The nanobody in this exercise covers a patch of helices and an adjoining loop on a bacterial cytoplasmic protein, a surface that mixes nonpolar and charged side chains.

Target sequence: MEKKVALFAFNGDPMCFVHVLLNALDMQTRGYNVKLVIEGSATRLIKTLAEPGAMFGELYQKVKQAGLIDAVCQACSAKMGTLQDAEAQGLPLNREMSGHPSMGHYRDEGYEIITF

Starting nanobody: QVQLQESGGGLVQAGGSLRLSCAASGRTSGIIMTAWFRQTPGKEREFVAAIFSLGGITLYADSVKGRLTISRGNAKNTVSLQMNVLKPDDTAVYYCAAISLSDGEFSRYWGQGTQVTVSS

A model of the two together, with the target as the first chain:
Amino acid sequence: MEKKVALFAFNGDPMCFVHVLLNALDMQTRGYNVKLVIEGSATRLIKTLAEPGAMFGELYQKVKQAGLIDAVCQACSAKMGTLQDAEAQGLPLNREMSGHPSMGHYRDEGYEIITF
Amino acid sequence: QVQLQESGGGLVQAGGSLRLSCAASGRTSGIIMTAWFRQTPGKEREFVAAIFSLGGITLYADSVKGRLTISRGNAKNTVSLQMNVLKPDDTAVYYCAAISLSDGEFSRYWGQGTQVTVSS
Repeated sequence: MEKKVALFAFNGDPMCFVHVLLNALDMQTRGYNVKLVIEGSATRLIKTLAEPGAMFGELYQKVKQAGLIDAVCQACSAKMGTLQDAEAQGLPLNREMSGHPSMGHYRDEGYEIITF
Repeated sequence: QVQLQESGGGLVQAGGSLRLSCAASGRTSGIIMTAWFRQTPGKEREFVAAIFSLGGITLYADSVKGRLTISRGNAKNTVSLQMNVLKPDDTAVYYCAAISLSDGEFSRYWGQGTQVTVSS
């Protein structure tokens, strides 16, 4: 039985976000179907974590390379000034629910929602 | 407030092995990640491997997967890098780095480096 989780990261505090990234990788190694959704003020971090020499940049790159980032909130990225950064990284911008990703969509597809 | 000291570098023939060690001292209780980087002259430091406090999660650069192993050492506050099947391309200065969280702030610390030379 496949365990399906959608991790919604709202909090822009880098310490909180690092734990989301670590849990995403850990859950994947345990065989979970993991989808990471970057929301709220956490969308600010896609710029800072992608910069050369970023403190947790290697962790962020590993999460991206594993294909775990399923959605980045388009409205939130625009508000935080990181929309262009998300586009440059080829991240999956999502605006399906009034400019935001929909938790209901993930629930309809059988994902358990965990918010941070 | 954290000091890092690397050891175990040296000269080795291709195909050989070395074990690097990084000893942390000072305010070590806040360390959440210890990593190895390497640098050849004229190039930027390259990530090699990291180990996190959380669950012992490890990360490796693609260039070293299967040959290098990061682990916690036997001595308190040490991290080891086991390097097997060494290639001339592994020649570099290897630096230990640590990220610490103290009083709500992240800090990154570097060791002085240890030379690894792999002869063909």

Residues are numbered sequentially along each chain, not by an antibody scheme. All structures and binding effects here are computed, and none is measured. Each mutant is compared with the baseline, the best design so far. The first baseline is the starting nanobody, which cannot be placed reliably on the target, so its contacts are unknown.

## Mutant 1: L59T

L59T swaps a leucine in the binder's CDR2 for the smaller, polar threonine. How does the mutant compare?

Result: Predicted binding is weaker. The pose remains uncertain, so no contact explains the loss.

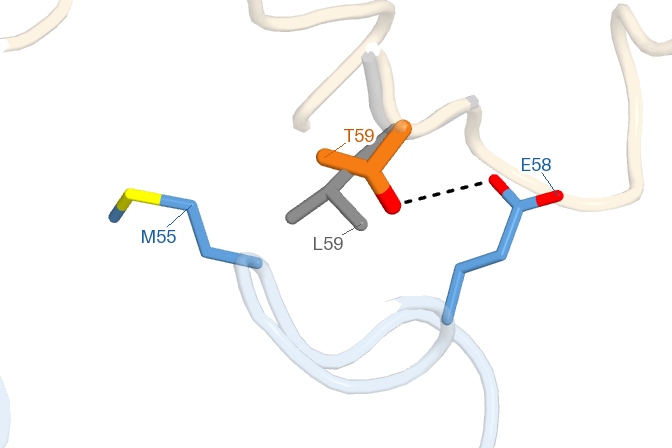
L59T near target Met55 and Glu58, with the old binder laid onto the new pose; in close-ups the old side chain is gray, the new one orange and the target's residues blue. Each close-up shows one of several predicted models, with close polar atoms joined by dashes; the description keeps to bonds found in a majority of the models.

## Mutant 2: R108S

What happens when R108S replaces a long, positive side chain in the binder's CDR3 with a short, neutral one?

Result: The mutation is predicted to weaken binding. Arginine's reach or charge may matter, but there is no trustworthy pose to check.

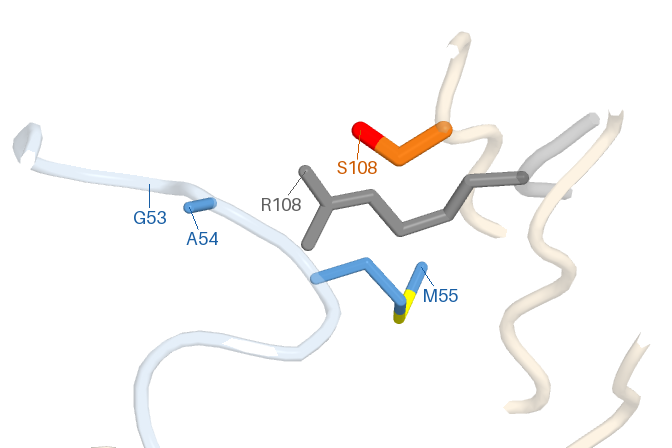
R108S beside target Gly53, Ala54 and Met55.

## Mutant 3: F52K

F52K trades an aromatic ring in the binder's CDR2 for a flexible, positive lysine. What is the effect?

Result: The mutant is inferior by the score. Its placement is unresolved, so either the lost ring or the added charge could be responsible.

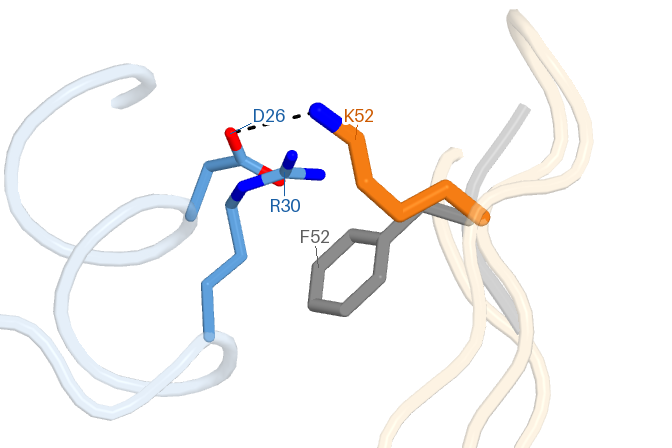
F52K near target Asp26 and Arg30, with the old binder laid onto the new pose.

## Mutant 4: F52S

How does a small, uncharged serine fare at the same binder position, in F52S?

Result: Predicted binding is again weaker, with no settled pose. Both replacements remove the ring, hinting that this position prefers nonpolar bulk.

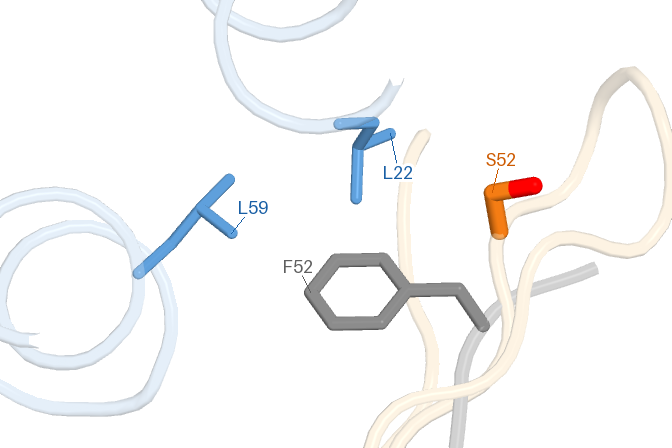
F52S with target Leu22 and Leu59.

## Mutant 5: G55P

G55P puts rigid proline in place of flexible glycine in the binder's CDR2. What does that do?

Result: Predicted binding is about the same, and the pose stays in doubt. Gly55 is kept.

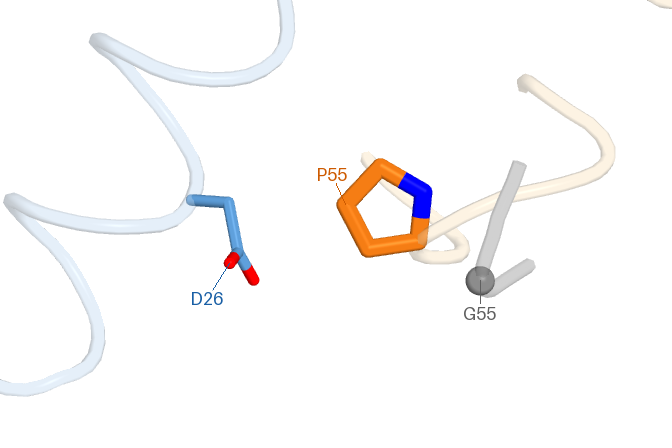
G55P beside target Asp26.

## Mutant 6: F106N

What follows when F106N turns a phenylalanine in the binder's CDR3 into a small, polar amide?

Result: The change is predicted to weaken binding. Lost hydrophobic surface is a possible cause, though the model cannot fix where the mutant sits.

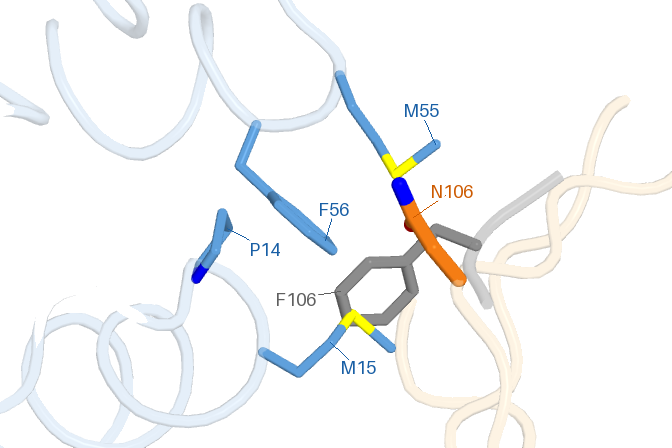
F106N with target Pro14, Met15, Met55 and Phe56.

## Mutant 7: F52L+R108E

F52L+R108E makes the binder's CDR2 ring aliphatic and reverses a CDR3 charge. How does the pair perform?

Result: The pair is inferior by the score. No dependable pose emerges, and the two effects cannot be separated.

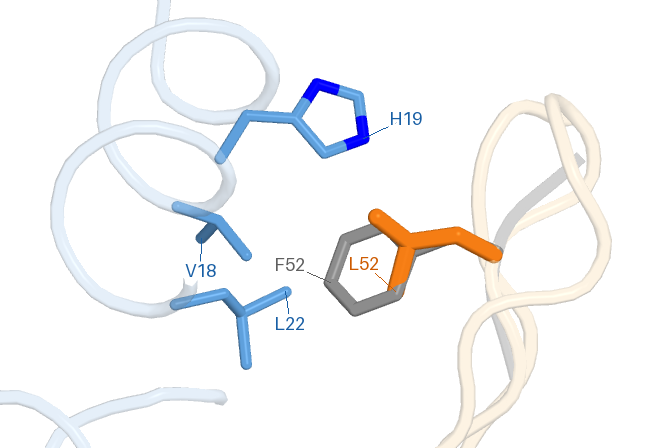
F52L near target Val18, His19 and Leu22, with the old binder laid onto the new pose.

## Mutant 8: F106Y

F106Y keeps the ring of binder Phe106 and adds a hydroxyl. What is the outcome?

Result: Predicted binding is weaker, and the placement is still unreliable. Asparagine and tyrosine both add polarity, so this position may favor a wholly nonpolar side chain.

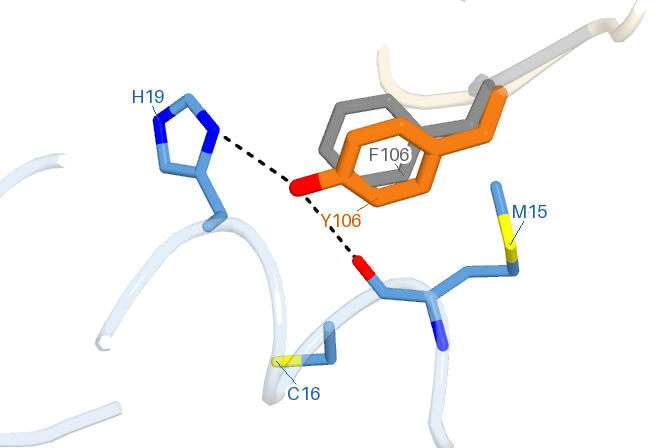
F106Y near target Met15, Cys16 and His19, with the old binder laid onto the new pose.

## Mutant 9: F52Y+L101F

F52Y+L101F adds a hydroxyl to the binder's CDR2 ring and makes a CDR3 leucine aromatic. How does this mutant fare?

Result: The pair is predicted to strengthen binding and becomes the baseline, the first with a well-defined pose. Binder Tyr52 rests against target Leu22, Phe56 and Leu59, while binder Phe101 meets target Met15. Broad rings probably suit these nonpolar partners, but neither mutation can be credited alone.

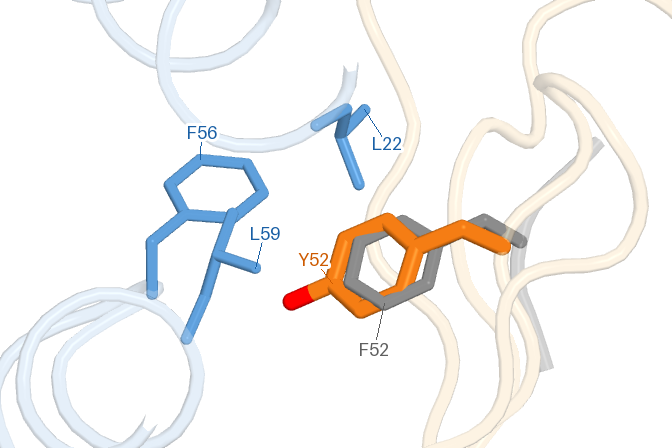
F52Y with target Leu22, Phe56 and Leu59.

## Mutant 10: L59N

Binder Leu59 now lies against target Glu58, Leu59 and Lys62. What happens when L59N substitutes a polar side chain of similar size?

Result: Predicted binding is far weaker, and the pose becomes uncertain again. In this baseline, leucine's packing may be needed to hold the nanobody in place.

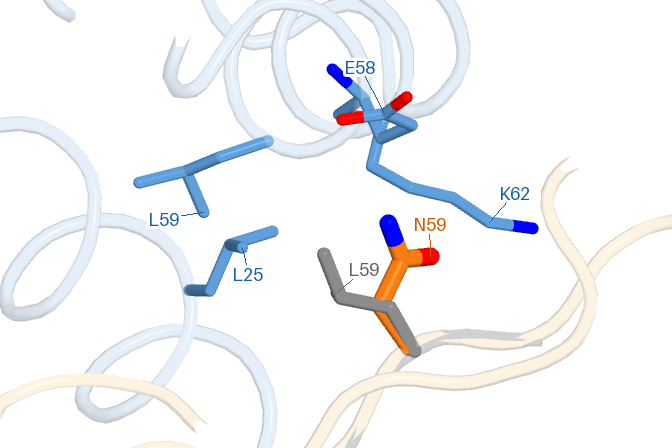
L59N near target Leu25, Glu58, Leu59 and Lys62, with the mutant laid onto the earlier design's pose.

## Mutant 11: G55A+S107V

Binder Gly55 has no consistent partner on the target, and binder Ser107 in CDR3 just grazes target Met55. What does G55A+S107V do by adding a little nonpolar bulk to each?

Result: The score is essentially unchanged, and the baseline stands. Binder Ala55 brushes target Asp26, while Val107 makes no lasting contact. One marginal contact seems to replace another.

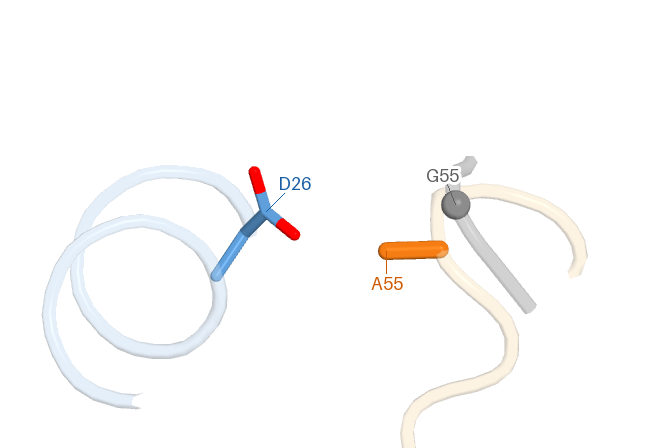
G55A beside target Asp26.

## Mutant 12: M33E

Binder Met33, in CDR1, makes no regular contact with the target. What is the effect of a negative charge there, in M33E?

Result: The mutant is superior by the score and becomes the baseline. Binder Glu33 only skims target Phe56, which does not explain the gain.

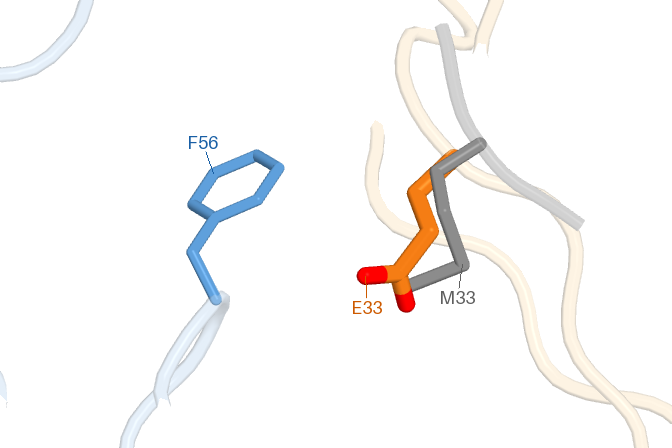
M33E near target Phe56.

## Mutant 13: I32W

Binder Ile32, also in CDR1, sits against target Met15 and Phe56. How does the much larger tryptophan of I32W compare?

Result: Predicted binding is stronger, and the mutation is carried forward. Binder Trp32 keeps both partners and adds target Val18 and His19, so its wide ring probably covers more of this largely nonpolar patch. Elsewhere, target Glu58 gains a contact with binder Phe37 and a salt bridge with binder Arg108.

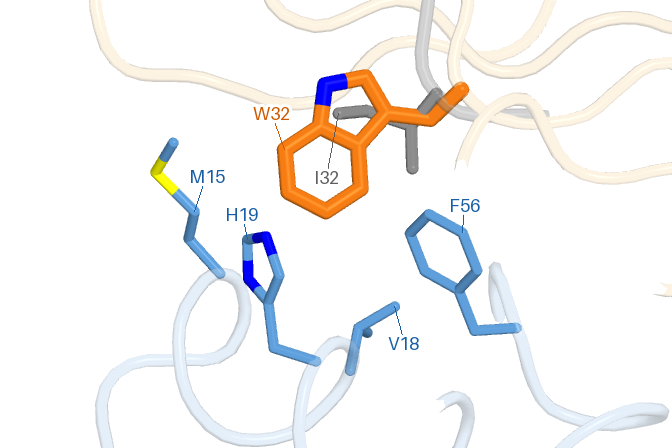
I32W with target Met15, Val18, His19 and Phe56.

## Mutant 14: E33A

In this baseline, binder Glu33 lies close to target Glu58, which is also negative. What happens when E33A cuts it back to a methyl group?

Result: The mutation is predicted to weaken binding greatly, so Glu33 stays. Ala33 has no persistent target contact, and the salt bridge from binder Arg108 to target Glu58 disappears. Since glutamate outperforms both methionine and alanine despite the nearby like charge, it may act indirectly, perhaps by organizing the binder's loops.

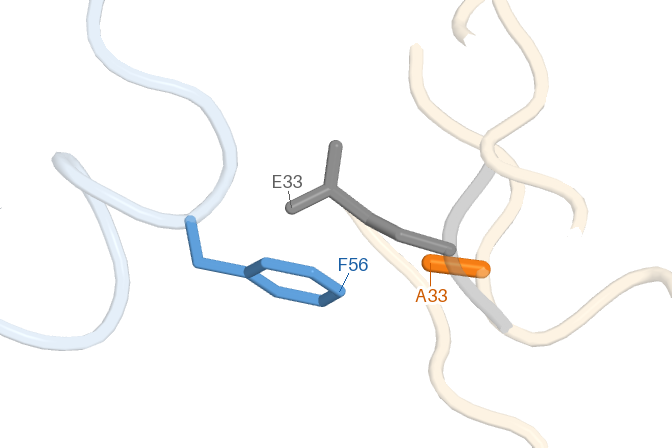
E33A near target Phe56.

## Mutant 15: G55A+L59N

Binder Gly55 still lacks a regular partner, and binder Leu59 contacts target Leu59 and Lys62. How does G55A+L59N fare in the baseline that now carries Trp32 and Glu33?

Result: The pair is superior by the score and becomes the baseline. Binder Asn59 hydrogen-bonds to the backbone of target Glu58 and keeps the contact with Lys62. Binder Ala55 settles against target Asp26, and binder Ile57 reaches target Leu25. These gains appear to outweigh two losses: the contact of binder Tyr52 with target Phe56, and the Arg108 salt bridge.

L59N alone was predicted to be very damaging earlier, so its effect seems to depend on context. Ala55, the CDR1 mutations or both may position the loop for the hydrogen bond.

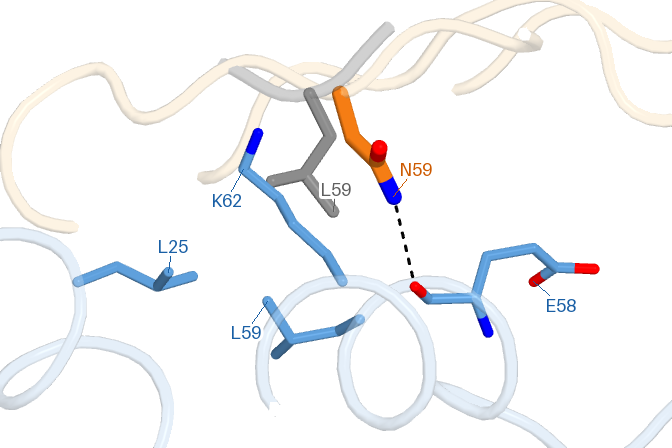
L59N with target Leu25, Glu58, Leu59 and Lys62.

## Mutant 16: N59W+I99S

Binder Asn59 engages target Glu58 and Lys62, while binder Ile99 in CDR3 leans on target Met55 and Phe56. What follows when N59W+I99S enlarges the first and makes the second small and polar?

Result: Predicted binding is much weaker, and the nanobody can no longer be placed reliably. Tryptophan may crowd the site or forfeit the hydrogen bond, and serine may give up hydrophobic packing. Either could account for the drop.

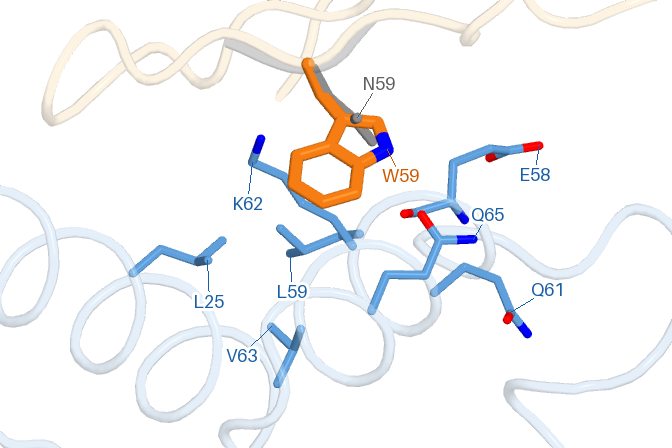
N59W near target Leu25, Glu58, Leu59, Gln61, Lys62, Val63 and Gln65, with the mutant laid onto the earlier design's pose.

## What the target wants

The best design overall is mutant 15, carrying I32W+M33E+F52Y+G55A+L59N+L101F. Its predicted binding is far stronger than the starting nanobody's, and its interface is modelled with confidence.

Final nanobody: QVQLQESGGGLVQAGGSLRLSCAASGRTSGIWETAWFRQTPGKEREFVAAIYSLAGITNYADSVKGRLTISRGNAKNTVSLQMNVLKPDDTAVYYCAAISFSDGEFSRYWGQGTQVTVSS

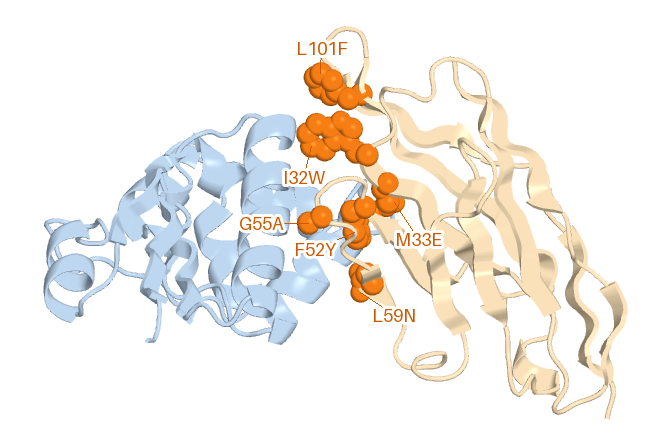
The whole final complex, with the target pale blue, the binder pale orange and side chains that differ from the start as orange spheres.

The predictions favor large hydrophobic side chains over the target's nonpolar center. Binder Trp32 covers target Met15, Val18, His19 and Phe56, and binder Phe101 also meets Met15. Binder Phe106 spans target Pro14, Met15, Met55 and Phe56, with binder Ile99 sharing the last two. From CDR2, aromatic Tyr52 contacts target Leu22 and Leu59, while Leu54 and Ile57 add aliphatic packing around Leu22.

At the edges, the predictions favor small or polar residues in context: binder Ala55 against target Asp26, and binder Asn59 bonded to the backbone of target Glu58. Binder Arg108 hydrogen-bonds to the backbone of target Gly53 and lies along Met55. Binder position 33 favors glutamate, although its contacts do not show why.

The predictions argue against lysine or serine at binder position 52, added polarity at 106, serine at 108 and alanine at 33, and against pairing tryptophan at 59 with serine at 99. The evidence for 52, 106 and 108 comes from uncertain poses and deserves the most caution.